# A nanobody against a cystatin-B-like protein from Misgurnus anguillicaudatus

Target sequence: MASNWSSEKEATPEIQEICNRMKPFAEGSVGLTFSVFIAKQYIFQFNEDTHKMKYSIRVQGQDYYIHLEVAKSPVEELKFINCLLPRTADDPLPHF

Starting nanobody (VHH): QVQLVESGGGLVQPGGSLRLSCAASGFLLKDYFVSWVRQAPGEGFEWVSSITKGGNTLDGDSAKGRFTTSRDDAKNTLYLQMSNLQPEDTGVYYCATFELSARGRLLGSWGQGTQVTVSS

Co-folded model of the target and the binder:
């Protein structure tokens, strides 16, 4: 059975903390430094078989948005998966 | 209709300079990440330089210290100022929009290219 992604939700302080921890990995992957990195919205998916959480997060940068993909499991706190830029506020958050 | 049109190529002697232009129509360059890429005869494409929406530049190894990318928003035009040109810089130069991801760069719209030839 395919797992469902949530509807879009407004970022919380907990989501911002995830972004802060993933920021260096996102920067390293694309060779940029982000002077602004503010979580705006997110969607998530929980896999009932693996207990893995996936987060797809809209992050506001200085002049563009960034789509950030992060995974979490019971044995691994957080893992950077991907980012994509530039995005607009209207670009839908990806399922991955 | 989105278009990118490169110009300013030509024949130049080693050590010379050249300024390439990339004029955009149908969209604003400042809303995109844009790159200069080049292709030598019989070779693959090589990234030369890029500019982000915010105006930050990213230079490829071949461009560092010799090439400068800039953008004139009023003219909707991207520039590549090349100096100290050498025969290995010979090729067709293109501008292209792009996106960045952890898995690499994703090219969007391309121009038709402008020929740069560096020869004695």
């Amino acid at each position: 059975m395919a797992s469902n992604w949530s509807s879009e939700k407004e970022a919380t302080p907990e989501i911002q903390e995830i972004c802060n921890r993933m920021k260096p990995f996102a920067e390293g992957s694309v060779g940029l430094t982000f002077s602004v990195f503010i979580a705006k919205q997110y969607i998530f998916q929980f896999n009932e078989d693996t207990h893995k959480m996936k987060y797809s997060i809209r992050v506001q940068g200085q002049d563009y948005y960034i789509h950030l993909e992060v995974a979490k499991s019971p044995v691994e706190e957080l893992k950077f998966i991907n980012c994509l830029l530039p995005r607009t506020a209207d670009d839908p958050l990806p399922h991955f | 209709q989105v278009q990118l049109v490169e110009s300013g190529g030509g024949l130049v002697q080693p050590g010379g300079s050249l300024r390439l232009s990339c004029a955009a129509s149908g969209f604003l360059l400042k809303d995109y990440f844009v790159s200069w890429v080049r292709q030598a005869p019989g070779e693959g494409f090589e990234w030369v330089s890029s500019i982000t929406k915010g105006g930050n530049t990213l230079d490829g190894d071949s461009a560092k210290g010799r090439f400068t990318t800039s953008r004139d928003d009023a003219k909707n035009t991207l520039y590549l100022q090349m100096s100290n040109l050498q025969p290995e810089d010979t090729g067709v130069y293109y501008c292209a929009t792009f996106e960045l991801s952890a898995r690499g760069r994703l090219l969007g719209s391309w121009g038709q290219g402008t020929q740069v030839t560096v020869s004695s």

The site combined the target's helical Ser29 and Val30, the loops at residues 31–34 and 62–64, strand residue Glu69, and a strand running from Phe80 to Leu84 into the loop Leu85–Arg87. Numbering is sequential along each chain and follows no antibody scheme.

The binder's CDR3 initially lay along that strand, with Leu100 and Ala102 forming backbone hydrogen bonds to target Leu85 and Cys83, respectively. Phe33 in CDR1 and Lys53 and Leu58 in CDR2 met the target's loops.

All structures and binding effects described here were computed, and none was measured. Each design was made from, and compared with, the best sequence so far, called the parent sequence. All mutations were in the binder.

## CDR3 and its CDR2 neighbours

The first design combined G104N and L106G in CDR3. Gly104 had no lasting contact with the target, and Leu106 only grazed target Leu84. With this pair, the predicted association seemed to deteriorate sharply. No reliable binding pose emerged, which the sparse original contacts did not explain. Moving a glycine may have altered the loop's shape.

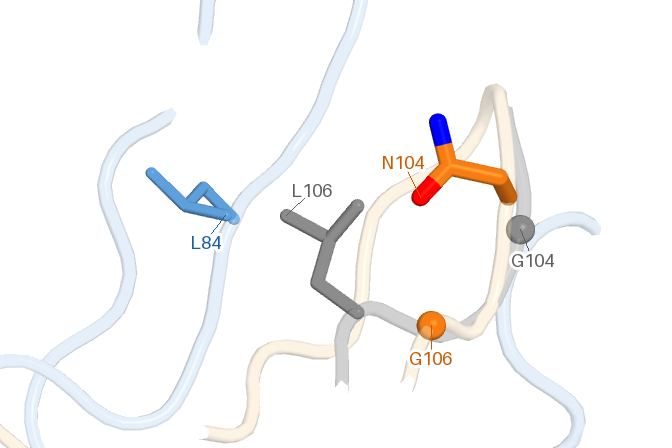
Binder mutations G104N and L106G near target Leu84, with old side chains in gray, new ones in orange and target residues in blue. Only one of the repeated predictions is pictured each time, with dashes for its possible hydrogen bonds; the text goes by what most predictions agree on, which may be fewer bonds.

The next design added N56Y in CDR2 to the same G104N and L106G. Like Gly104, Asn56 had no regular partner on the target. This variant's predicted grip was far looser than that of the parent sequence. Again the complex could not be modelled with confidence. The tyrosine did not rescue the CDR3 pair, and its own effect could not be read.

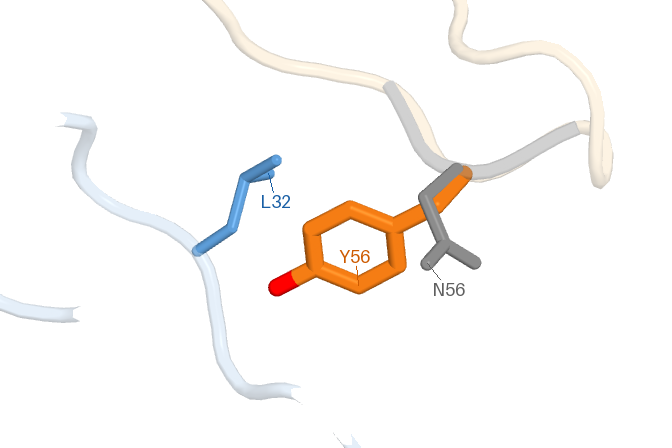
N56Y near target Leu32, with the variant laid onto the earlier design's pose.

L100M and S101L changed the middle of CDR3. Leu100 had packed against target Val30, Leu32 and Leu85, while Ser101 lightly brushed target Ser29, Val30 and Asn82–Leu84. With these mutations, the binder was predicted to bind much less avidly, and its placement became uncertain. Flexible methionine may have fitted the hydrophobic patch less well, or leucine at 101 may have crowded the backbone pairing.

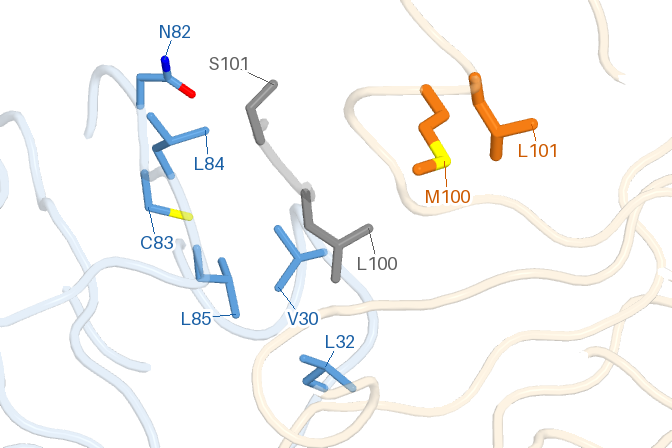
L100M and S101L beside target Val30, Leu32 and Asn82–Leu85, with the variant superposed on the earlier pose.

Another design paired G54D in CDR2 with S101T. Gly54 had just reached target Asp63, and Ser101 had its light contacts with the target's helix and strand. The modelled association deteriorated greatly, leaving no dependable pose. A new carboxylate could have been repelled by target Asp63, and threonine's branch could have been awkward against the strand, but the two effects were not separated.

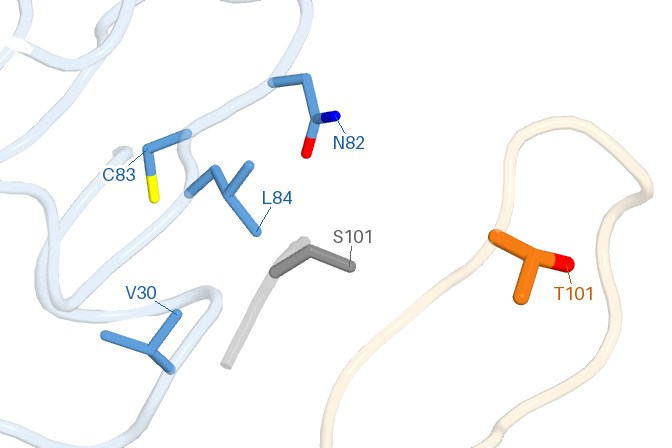
S101T beside target Val30 and Asn82–Leu84, with the variant placed on the earlier pose.

G54N, L100F and R103Y came together. Gly54 had bordered target Asp63, Leu100 had occupied the hydrophobic patch, and Arg103 had rested on target Asn82. The variant's computed grip was looser than before.

Binder Phe100 kept the leucine's partners and backbone bond, while Tyr103 stayed on target Asn82 and hydrogen-bonded to the backbone of target Ile81. Binder Asn54 packed on target Asp63, which also gained hydrogen bonds from binder Thr52 and Asn56. These added contacts did not account for the decline. A poorer fit of the rings or the loss of arginine's charge might have outweighed them.

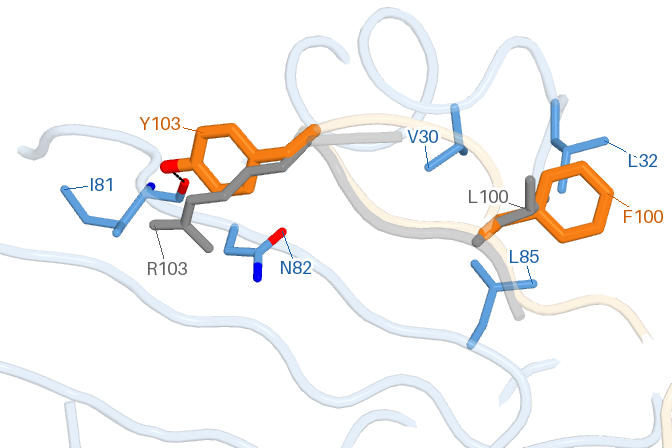
L100F and R103Y with target Val30, Leu32, Ile81, Asn82 and Leu85.

G54N appeared again with E99S and R103V. Besides the contacts of Gly54 with target Asp63 and Arg103 with target Asn82, the parent sequence had Glu99 packed on target Leu84 and Pro86 and salt-bridged to target Arg87. The prediction was for much less avid binding, with no well-defined complex. Serine could not replace the salt bridge, a plausible cause, although the other mutations may have contributed.

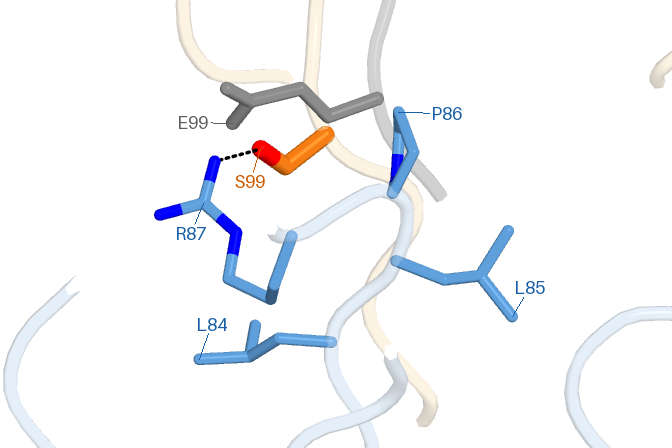
E99S beside target Leu84, Leu85, Pro86 and Arg87.

## CDR1 and CDR2 against the target's loops

F33L and L58S altered two hydrophobic contacts. Binder Phe33 had lain against target Tyr64, Leu85 and Pro86, and binder Leu58 against target Leu32. With both mutations, the predicted association seemed to deteriorate severely, and no convincing pose remained. Each substitution reduced the nonpolar surface available to cover these target residues, so either could have been responsible.

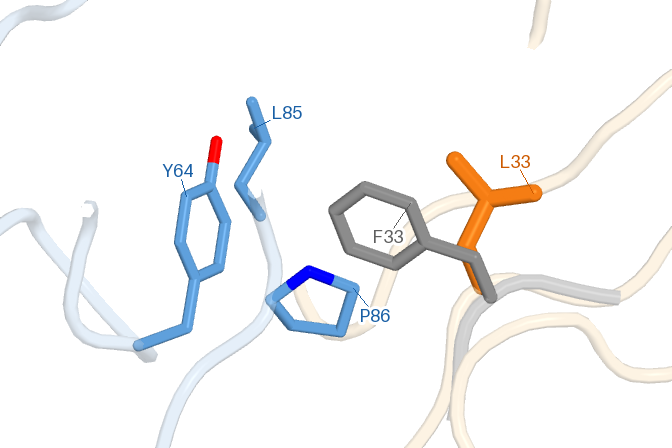
F33L near target Tyr64, Leu85 and Pro86, with the variant overlaid on the earlier pose.

K53R was combined with N56Y in CDR2. Lys53 had hydrogen-bonded to the backbone of target Asp63 and packed on target Tyr64 and Pro86, whereas Asn56 had no persistent contact. This variant's predicted grip was tighter than before, and it became the parent sequence.

Binder Arg53 kept the hydrogen bond and packed on target Asp63 and Tyr64, though no longer on Pro86. Binder Tyr56 reached target Leu32. Covering that leucine with an aromatic ring may have helped, as may arginine's broader contact with the acidic loop, but neither was tested alone here.

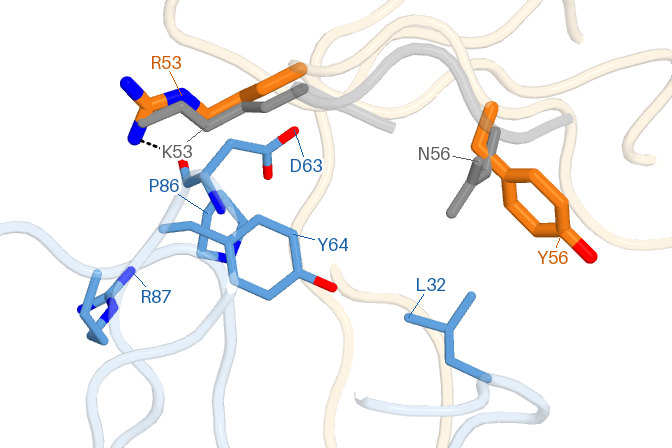
K53R and N56Y with target Leu32, Asp63, Tyr64, Pro86 and Arg87.

## The flanks of CDR3 and position 53

L106G was next made alone, removing a side chain that only skimmed target Leu84. The binder was expected to bind just as before, and the mutation was not retained. Gly106 made no stable contact, suggesting that the leucine's slight touch had contributed little.

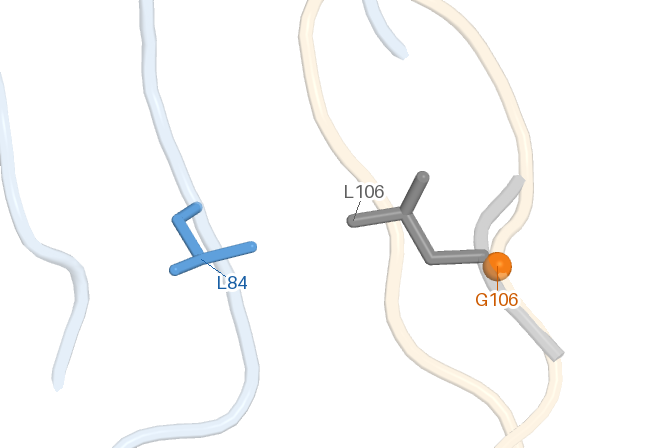
L106G near target Leu84.

F98G removed a large ring at the base of CDR3, where Phe98 had only marginal contact with target Pro86. In the model, the association seemed to improve, and this design became the parent sequence.

Gly98 still only grazed target Pro86, but the pose shifted. Binder Trp47 now packed on target Leu32, and binder Thr52 hydrogen-bonded to target Asp63 and packed on Tyr64. Meanwhile, binder Phe33 left target Tyr64, and binder Arg53 lost its hydrogen bond and packing with target Asp63. The benefit was probably indirect, with less bulk or a freer backbone letting the nanobody settle differently.

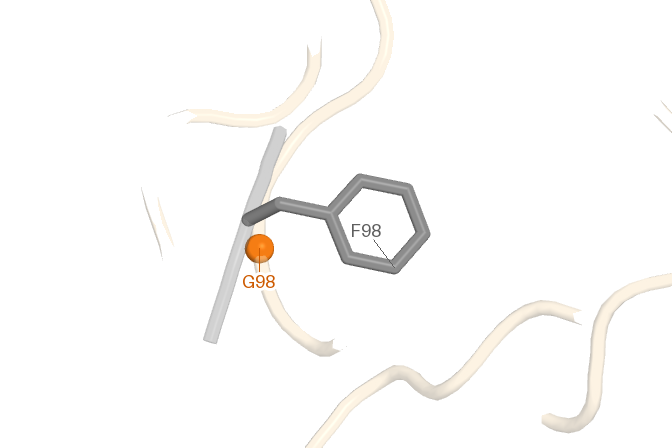
F98G, with no target residue close enough to be drawn.

L106G and L107S then replaced two leucines, neither of which had a steady contact in the shifted pose. The variant's modelled grip was no tighter or looser than before. The new glycine and serine also stayed clear of the target, consistent with positions outside the interface. The parent sequence was kept.

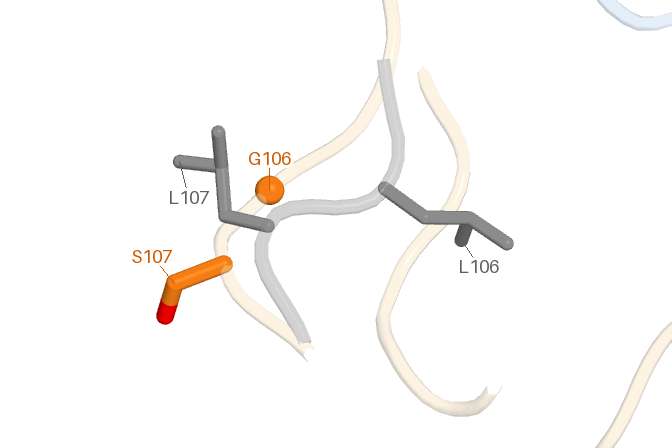
L106G and L107S, with no target residue near enough to show.

L106G was also made singly in this parent sequence, where Leu106 had no regular target partner. The binder was predicted to bind about as avidly as before. Gly106 gained no contact, again suggesting a dispensable side chain, and the mutation was not carried forward.

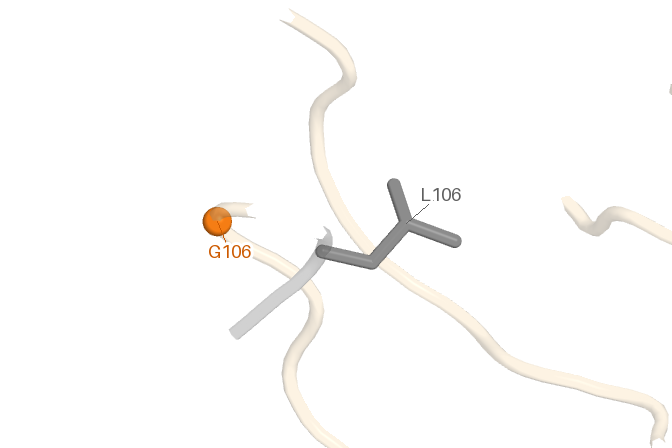
L106G, with no target residue within drawing distance.

R53A shortened a CDR2 side chain that by then only brushed target Asp63. The computed association seemed to hold. Ala53 retained a similarly faint contact, so the long, charged side chain apparently mattered little after the shift. Arg53 remained in the parent sequence.

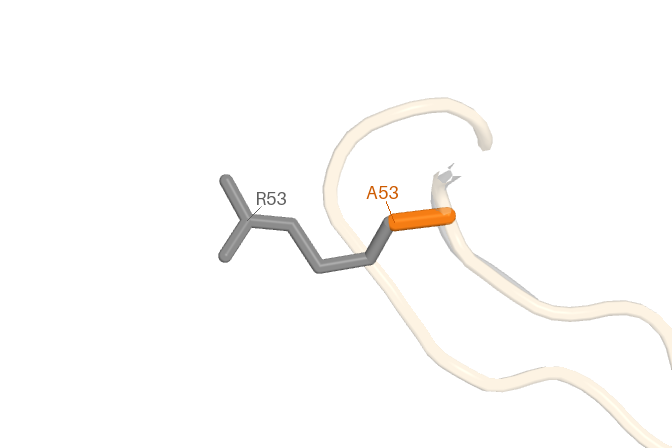
R53A, with no target residue close enough to appear.

G104N, L106G and L107S were combined at three CDR3 positions that all lacked sustained target contacts. The predicted grip was tighter than before, and all three mutations entered the parent sequence.

None of the new residues engaged the target, but the intervening binder Arg105 now packed on target Val30 and hydrogen-bonded to its backbone. Because L106G with L107S had been neutral in the same background, G104N made the difference in this combination, perhaps by reshaping the loop to present Arg105. G104N with L106G had fared very poorly in the starting sequence, so the effect evidently depended on the surrounding residues.

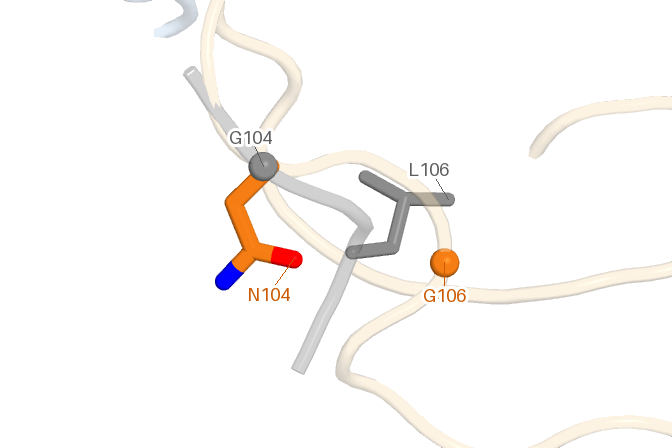
G104N and L106G, with no target residue near enough to be included.

## Contacts around target Val30 and Asp63

L58T, S101I and R105E changed three contacting residues. Binder Leu58 had by now packed on target Leu32, Phe34 and Tyr64, Ser101 on target Leu84, and Arg105 on target Val30, with a hydrogen bond to its backbone. The binder was predicted to bind far less avidly and could not be placed reliably. Threonine offered less hydrophobic surface, isoleucine may have crowded the strand, and glutamate could not donate arginine's hydrogen bond. Any of these could have contributed.

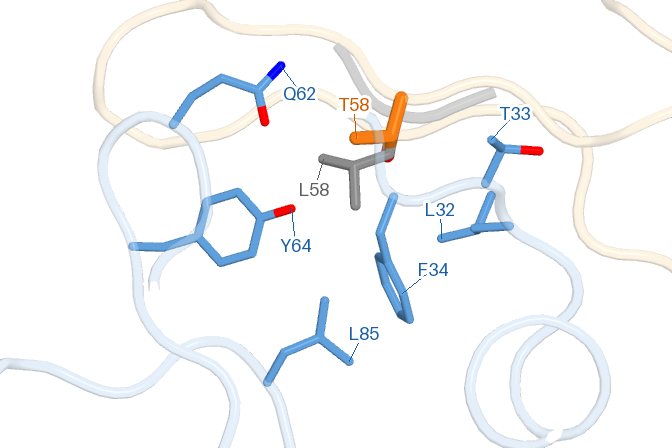
L58T among target Leu32, Thr33, Phe34, Gln62, Tyr64 and Leu85, with the variant laid onto the earlier pose.

Y56N restored the original residue where binder Tyr56 had come to pack on target Gln62 and Asp63. The modelled association seemed to hold. Asn56 kept both contacts and added a hydrogen bond to target Asp63, on which binder Thr52 now also packed. These polar contacts may have offset the loss of the ring. The parent sequence kept Tyr56.

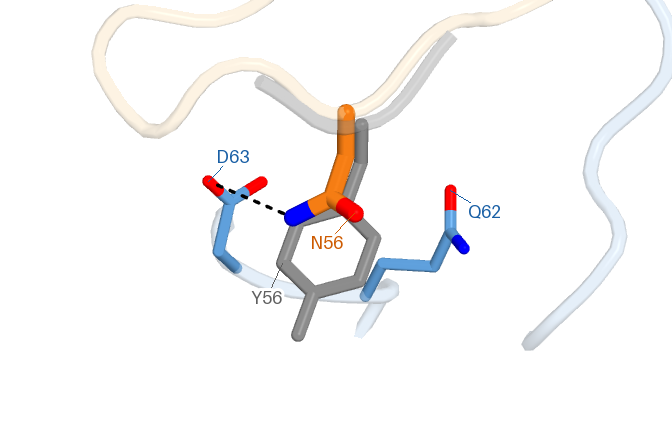
Y56N beside target Gln62 and Asp63.

## The resulting complex

The best design carried K53R, N56Y, F98G, G104N, L106G and L107S. It was predicted to bind far better than the starting nanobody, with a confidently modelled interface.

Final sequence: QVQLVESGGGLVQPGGSLRLSCAASGFLLKDYFVSWVRQAPGEGFEWVSSITRGGYTLDGDSAKGRFTTSRDDAKNTLYLQMSNLQPEDTGVYYCATGELSARNRGSGSWGQGTQVTVSS

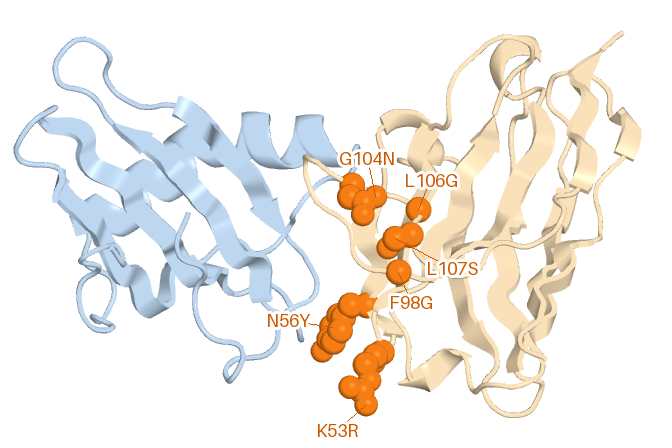
The whole final complex, with the target in pale blue, the binder in pale orange and side chains that differ from the start as orange spheres.

## What the target wants from a binder

The predictions favored a CDR3 paired with the target's strand through the backbones of binder Leu100 and Ala102. Along it, acidic Glu99 met target Arg87, aliphatic Leu100 covered target Val30 and Leu85, and small Ser101 and Ala102 fitted against target Leu84 and Phe80, respectively. Basic Arg103 formed a salt bridge with target Glu69, and Arg105 bonded to the backbone of target Val30.

Outside CDR3, the favored design kept aromatic Phe33 on target Leu85 and Pro86, and hydrophobic Leu58 on target Leu32, Phe34 and Tyr64. Binder Thr52 and the backbone of Gly54 hydrogen-bonded to target Asp63, while the backbone of binder Asp59 and framework Lys64 bonded to target Thr33. Glycine at binder position 98 and, in the later background, asparagine at 104 appeared to help indirectly. Positions 53, 56, 106 and 107 tolerated the smaller residues tried in the shifted pose.

The predictions argued against enlarging binder residue 101, making 58 polar, replacing Phe33, Gly54 or Leu100, and removing the charges at 99 and 103 or reversing that at 105. Each warning came from combined mutations, so the contribution of any single position remained an inference.